A phenylalanine sits on a loop of a putative thyropin from the tick Amblyomma cajennense, offering its aromatic ring to a binding partner. In the starting design, an 82-residue minibinder, the first helix lay across that ring while the second met neighbouring loops. Every structure here is a model, and computation rather than experiment decided whether a change strengthened, weakened or maintained binding.

Target sequence: MTRSAPWVLVTFALIGYIYCAHTGETDCQRRRRNEQRATRNLTGLLVPECDERGEYKAIQCFGEVVGGGRPFCACYDREFGQIKGPSRKLRSCNCVREHYEWERRRGANRGDEPRCNGTSGEYNPVQCSTDQHWCVDSDTGALLGNKQAGGCSSDLSHISCGTRRL

Starting binder: MSPEEKMKAREWLLNMFNNLVFIHKELKEQMPSMSEKNREEARKFLKRIIEAQKLILETLESIGVITEEEKKEIEEVIKELE

The predicted pose of the binder on its target:
């Protein structure tokens, strides 16, 4: 027997969801708007950055390049808590944030430990599990190509996941 | 602002303040090794940091989320960096 939910309620729920998605402001977008209003005279040092989905970017930078070096940046979790930095050496924080979340997951759905560059915050080019390895985009962690046999215990030092442009 | 929004704003503003303290100290320590051009840029940025920290304090006071003890501590840090 199918559960008898009124079709009207299902229809209204979908319509309501669409309206919320269309008109809703994310927590990051609301905070960005509020900080711009409250701190308008600051040079952008206090305004959080949001990604295209309106979520907090994992990397947040403090102003522009100064003193001949890269800007100072820090890594933040999804609740806008700082997990690393400030540092001039950070290039991405997506791996760092994924690793932070991985450490807090438990049980069968924990997944593979993401392998990160501790200085730059990027994904290591080669990722691995118990029995496989694969190449990823250093910023996004997106799979490049296919997973191959040979896990973290294998000698992976010879794997090349992308040619540096010269 | 709701009490929850005020607490989130407090956490963000204090986190930013502390990051600016760290950045100020790090940049100042690096300045002796900079070129004159880079040192001038750094000096201007240090002043902007102080201005941002003063605005953070004003904002924390305006929304009513710090104690007098915390205000005094923040003021002392800003004075020390100036």

The phenylalanine is the target's F62. Mutations always refer to the binder, and the contact partners named for them belong to the target.

## Candidate 1: E5V/N19T

On the binder's first helix, E5 formed a salt bridge with the target's R30, while N19 lay against F62 and P86 and hydrogen-bonded to Y76 and Q82. The predicted outcome of E5V/N19T was a large loss of binding. The variant could not be placed reliably on the target. Valine has no charge, threonine has less reach than asparagine, and both suit helices poorly, so either could have been responsible.

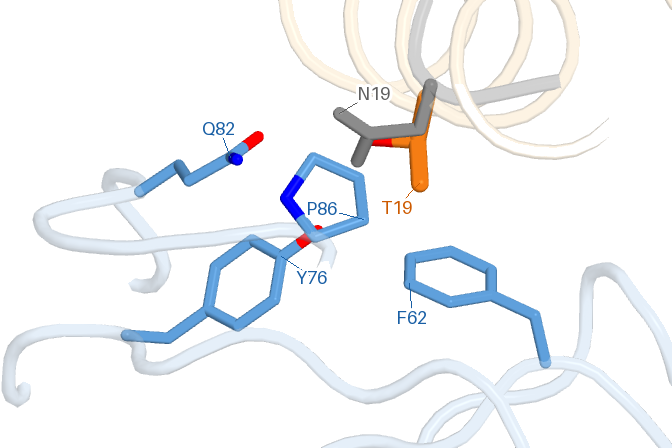
N19T laid onto the earlier design's pose near F62, Y76, Q82 and P86, with the old side chain gray, the new one orange and target residues blue. Here and below, any dashes link polar atoms that lie close in one sampled model; the text follows the consensus of the predictions, so the two can differ.

## Candidate 2: M16W/A42R

The binder's M16 rested against L46 and F62, and A42, on the second helix, grazed V66. Compared with the starting design, M16W/A42R was predicted to be equivalent. The tryptophan spread over L45, L46, F62, Y76 and F80 and hydrogen-bonded to the L45 backbone. However, the arginine approached the like-charged R88, and the binder lost contacts with V66 and G67. Gains and losses may have cancelled, and neither mutation was kept.

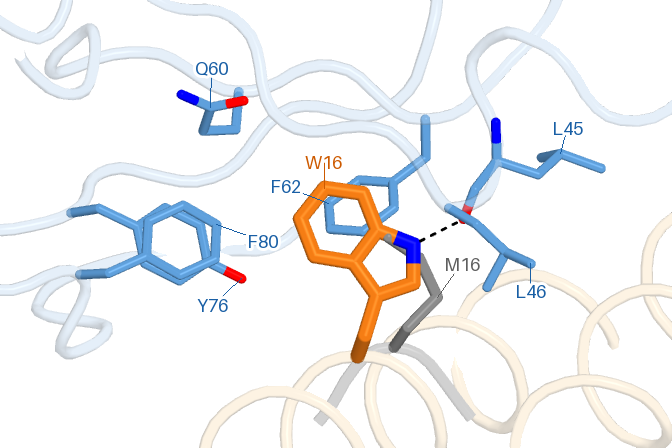
M16W among the target's L45, L46, F62, Y76 and F80.

## Candidate 3: N15H/E41H

The binder's N15 hydrogen-bonded to Y76 and Q82, whereas E41 only brushed V66 and G67. N15H/E41H rendered the binder far less potent in the prediction, and no trustworthy pose emerged. A histidine ring may not fit where the small amide of N15 did, although the change at position 41 cannot be excluded.

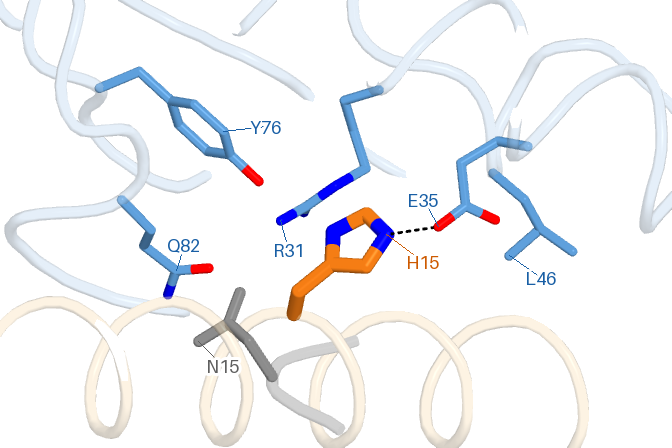
N15H with the target's R31, E35, L46, Y76 and Q82.

## Candidate 4: E5Q/E41F

This pair changed the binder's E5, the salt-bridge partner of R30, and E41, at the edge of V66 and G67. The binder bearing E5Q/E41F was expected to stick far worse than the starting design. Its position on the target was again uncertain. Glutamine keeps the shape of glutamate without the charge, which suggests that charge mattered, but both positions had also been changed in earlier losing pairs.

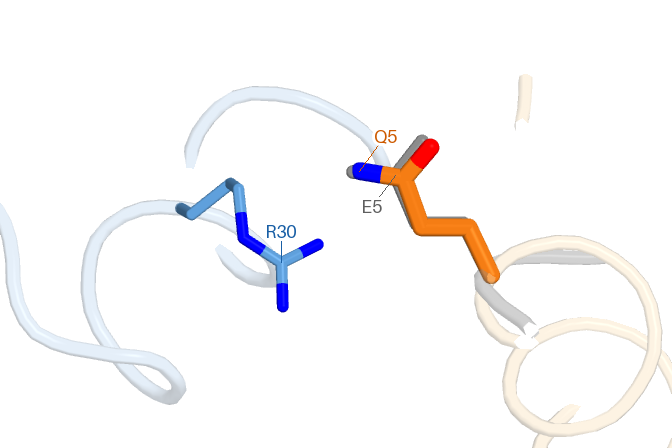
E5Q laid onto the earlier design's pose beside the target's R30.

## Candidate 5: F22Y/T59V

The binder's F22 leaned on P86, and T59 made glancing contact with A38 and T39. With F22Y/T59V, computed binding came out far weaker than for the starting design, with no dependable model of the complex. Adding one hydroxyl and replacing another with a methyl group are modest changes, and the old contacts do not explain so large a drop.

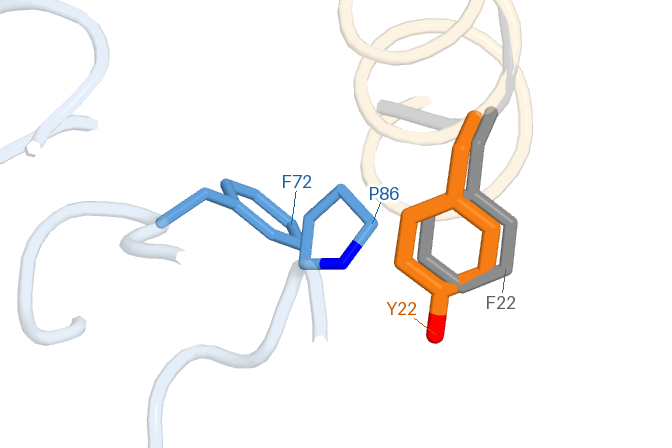
F22Y laid onto the earlier design's pose near the target's F72 and P86.

## Candidate 6: Q30E/L55Q

The binder's Q30 lay just within reach of R88, while L55, on the second helix, sat against T39 and L42. The predicted outcome of Q30E/L55Q was a gain in binding, and this became the best design so far.

The new glutamate formed a salt bridge with R88. The glutamine stayed against L42, which the binder's E51 now also touched. Giving a positively charged target residue an acidic partner is the likeliest explanation, though a polar side chain may also have suited the edge of the interface at position 55.

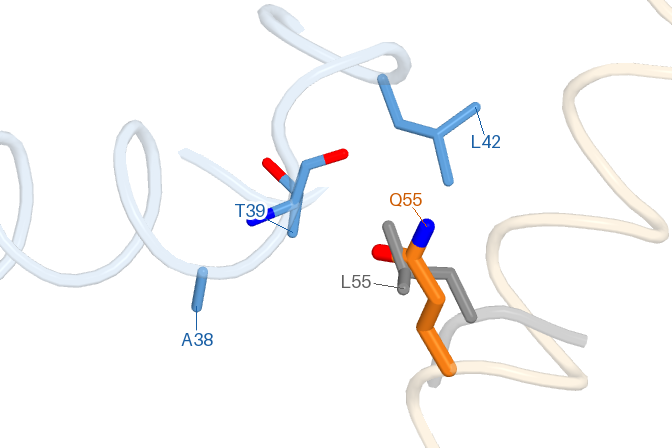
L55Q beside the target's A38, T39 and L42.

## Candidate 7: E11K/M16Q

The binder's E11 had no consistent partner, and M16 lay against L46 and F62. Set beside the best design so far, E11K/M16Q was predicted to bind better. Both mutations were carried forward, joining Q30E/L55Q.

The lysine settled against F80, probably because its long hydrocarbon stem can cover an aromatic face. The glutamine kept the F62 contact and hydrogen-bonded to Y76, while the binder's N15 gave up its own bond to that tyrosine. An amide plausibly suits a spot that mixes rings with a hydroxyl, but the two mutations' contributions could not be separated.

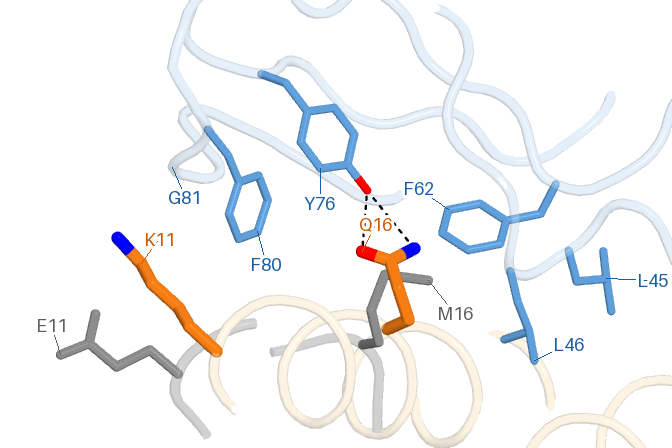
M16Q and E11K with the target's L45, L46, F62, Y76 and F80.

## Candidate 8: N38K/R48L

On the binder's second helix, N38 touched G67 and G68, while R48 hydrogen-bonded to the T43 backbone and lay along L45. N38K/R48L left the binder neither more nor less potent in the model and was not adopted. The lysine still met G67, but the leucine only skimmed T43 and L45. The arginine's hydrogen bond therefore seemed dispensable, at least in this pairing.

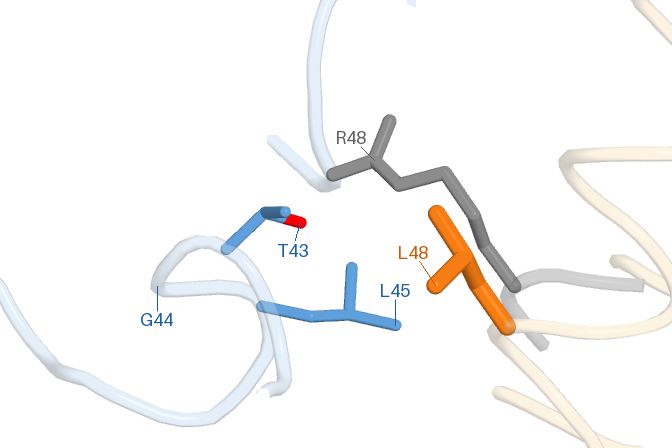
R48L near the target's T43, G44 and L45.

## Candidate 9: E5K/L20I

At this stage the binder's E5 rested against R30, and L20 against F62. The binder bearing E5K/L20I was predicted to stick less well than the best design so far. The lysine put a positive charge near R30, and the isoleucine left F62, retaining only a faint contact with L46. Repulsion and poorer packing were both plausible causes. Every replacement of E5 had now removed its negative charge and appeared in a losing pair.

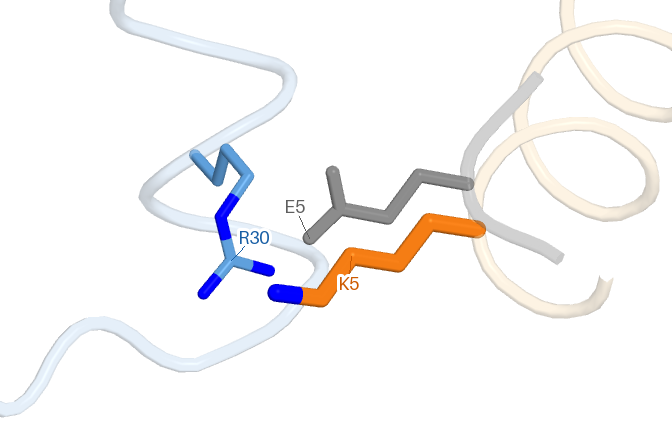
E5K next to the target's R30.

## Candidate 10: M34I/E58L

M34, in the loop between the binder's helices, touched G67, and E58 formed a salt bridge with R40. With M34I/E58L, modelled binding came out about equal to the best design so far, which stayed in place. Isoleucine preserved the G67 contact, while leucine found no regular partner. The binder's E41 gained contacts with V66 and the G67 backbone, which may have compensated, or the lost salt bridge may have been worth little.

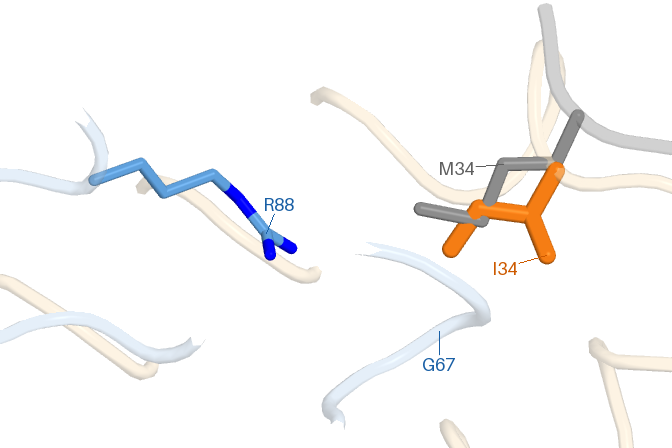
M34I with the target's G67 and R88.

## Candidate 11: K11E/F45H

The binder's K11 lay against F80, and F45 against L45 and V66. The computed outcome of K11E/F45H was a loss of binding. Restoring glutamate gave up the F80 contact. Histidine kept V66 and hydrogen-bonded to the F62 backbone but lost L45, and the binder's W12 lost its hold on Y56 and the L46 backbone. The new polar bond apparently did not repay the missing packing.

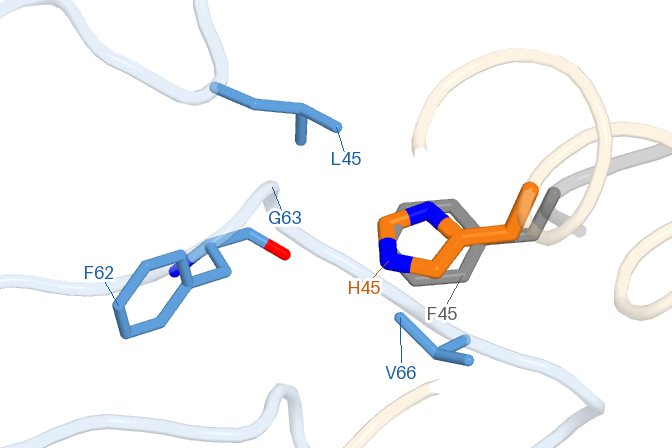
F45H among the target's L45, F62, G63 and V66.

## Candidate 12: K8L/W12M

The binder's K8 now sat near the like-charged R30. W12 nestled among R31, E35, P48, Y56, Y76 and F80 and hydrogen-bonded to the L46 backbone. Against the best design so far, K8L/W12M was predicted to be far worse.

The binder shifted on the target. Leucine made no lasting contact, methionine retained only R31 and E35, and the binder's K11 and N15 both came away from F80. Losing the tryptophan was probably the main cause, since methionine offers neither its broad ring nor its hydrogen-bond donor.

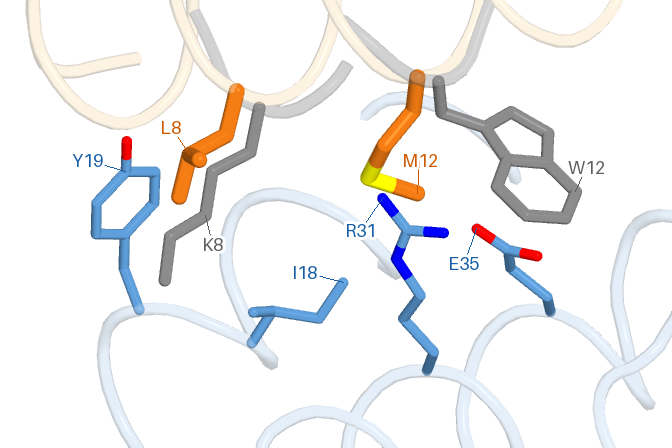
W12M and K8L, with the old binder laid onto the new pose, near the target's I18, Y19, R31 and E35.

## Candidate 13: K11M/L27M

The binder's K11 touched F80, and L27 touched V66. K11M/L27M rendered the binder less potent in the prediction. Each methionine kept its predecessor's partner, although the binder's N15 lost contact with F80. The contacts say little about why. Lysine's charge or leucine's branched shape may have supplied something that methionine could not.

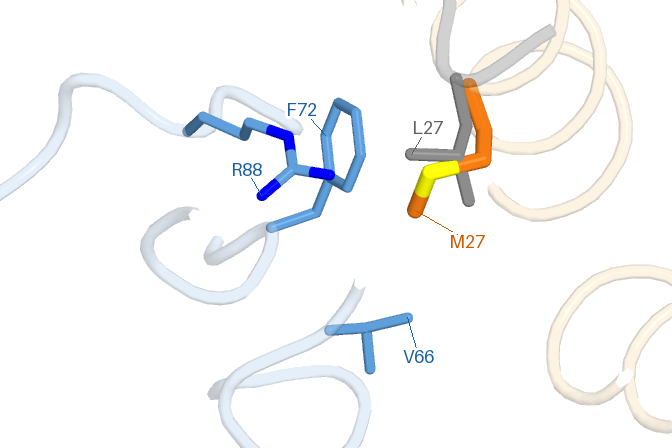
L27M near the target's V66, F72 and R88.

## Candidate 14: E30D/F45Y

The binder's E30 held the salt bridge with R88, and F45 bridged L45 and V66. The binder bearing E30D/F45Y was expected to stick worse than the best design so far. Aspartate, one carbon shorter, hardly reached R88. Tyrosine kept both hydrophobic partners and added a hydrogen bond to the F62 backbone, but the binder's L20 slipped off F62. The result suggested that position 30 needed length as well as charge, though the tyrosine may have contributed.

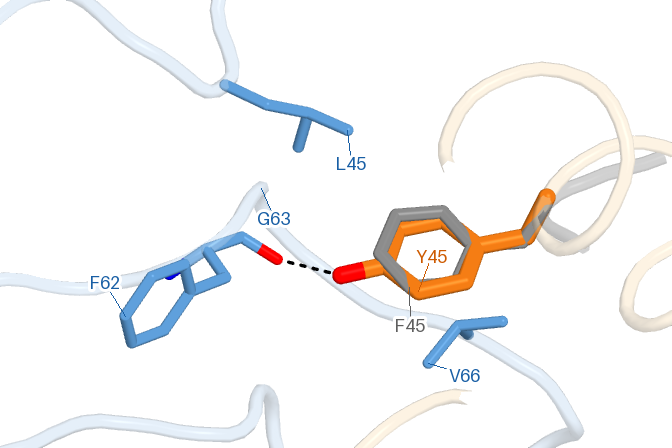
F45Y among the target's L45, F62, G63 and V66.

## Candidate 15: A42R/F45M

The binder's A42 grazed G67, and F45 sat against L45 and V66. With A42R/F45M, predicted binding came out weaker than for the best design so far. Methionine touched V65 and V66 but not L45. As in candidate 2, the arginine approached R88, and the binder's M34 and N38 lost G67. That repetition suggests arginine disturbed this loop, this time without a tryptophan at position 16 to offset it.

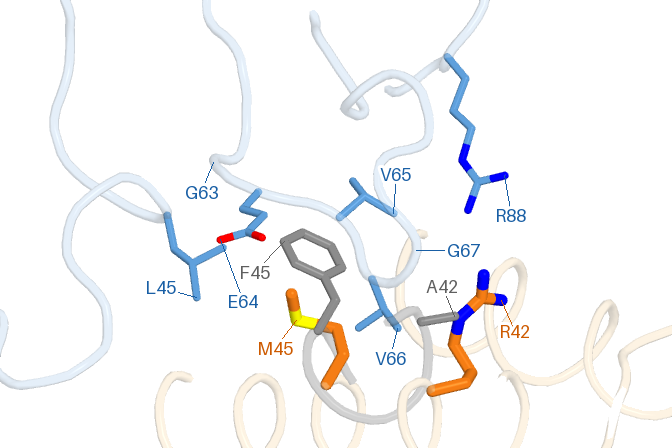
F45M and A42R with the target's L45, V65, V66, G67 and R88.

## Candidate 16: K8R/F22W

The binder's K8 lay close to R30, and F22 against P86. The modelled outcome of K8R/F22W was a large loss of binding. Yet arginine formed a salt bridge with D27, and tryptophan still met P86. Elsewhere, the binder's E5 left R30 and W12 lost its bond to the L46 backbone, which hardly accounts for such a drop. Both enlargements of F22 had now accompanied large losses, hinting at limited room.

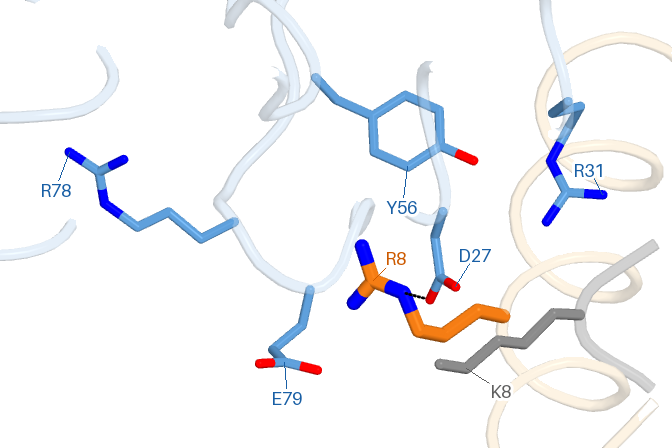
K8R with the target's D27, R31, Y56, R78 and E79.

## Candidate 17: M34I/Q55R

The binder's M34 touched G67, while Q55 only skirted T39, R40, N41 and L46. The prediction put M34I/Q55R level with the best design so far, and it was not kept. Isoleucine again maintained the G67 contact, and arginine merely brushed A38, N41 and L42. The binder's E5 lost contact with R30. Both mutated positions appeared tolerant, probably because they lay at the rim.

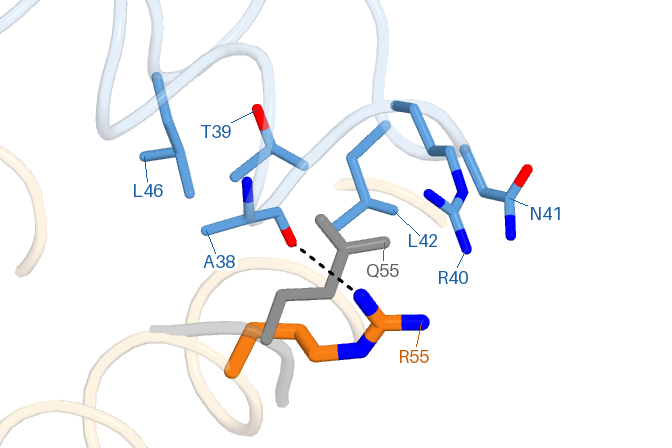
Q55R beside the target's A38, T39, R40, N41, L42 and L46.

## Candidate 18: A9Q/A52F

The binder's A9 made slight contact with R31, and A52 sat against L45 and L46. A9Q/A52F left predicted potency essentially unchanged, so it was not adopted. Glutamine hydrogen-bonded to R31 and N34, and phenylalanine reached L42 as well as L45 and L46. Meanwhile, the binder's W12 traded its L46 backbone bond for one to E35, and L20 lost F62. The larger side chains seem to have rearranged the interface without improving it.

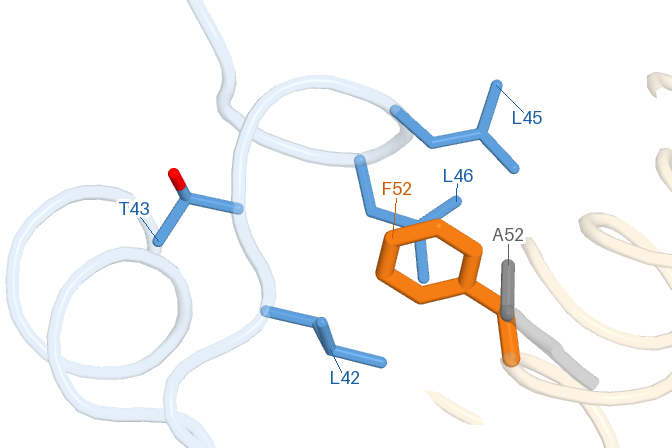
A52F among the target's L42, T43, L45 and L46.

## The overall best design

Candidate 7 finished best, carrying E11K/M16Q/Q30E/L55Q. It was predicted to bind better than the starting design, with a confidently modelled interface.

Final binder: MSPEEKMKARKWLLNQFNNLVFIHKELKEEMPSMSEKNREEARKFLKRIIEAQKQILETLESIGVITEEEKKEIEEVIKELE

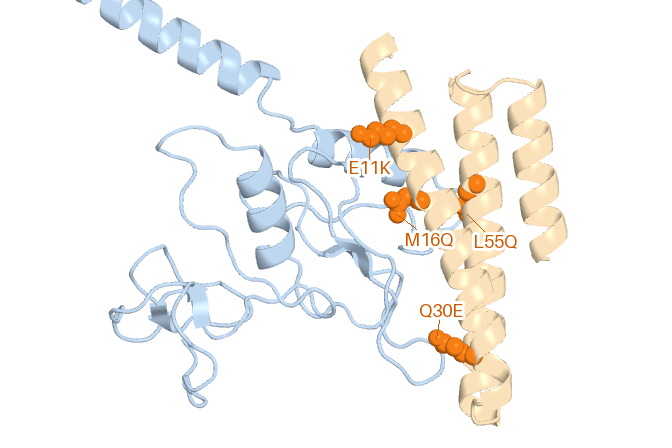
The whole final complex, with the target pale blue, the binder pale orange and side chains that differ from the start as orange spheres.

## What this target wants

Because mutations came in pairs, preferences at single positions remain inferences. The predictions favor a first helix that covers the target's aromatic residues. The binder's W12 was the apparent anchor among Y56, Y76 and F80, with K11 alongside on F80. The amides of binder residues N15, Q16 and N19 supplied hydrogen bonds to Y76 and Q82, while L20, F22 and I23 covered the F62 and P86 surface.

At the ends of that helix, the predictions favor glutamate at binder positions 5 and 30, facing the target's R30 and R88. On the second helix, they favor phenylalanine at 45, against the target's L45 and V66. Binder positions 34, 38, 48, 52, 55 and 58 looked more forgiving.

The models argue against shrinking the binder's W12, enlarging F22, shortening E30, replacing F45, or placing positive charge at positions 5 and 42, near target arginines. Extra contacts alone often brought no predicted gain, and the favored design added its new ones while keeping the aromatic anchors in place.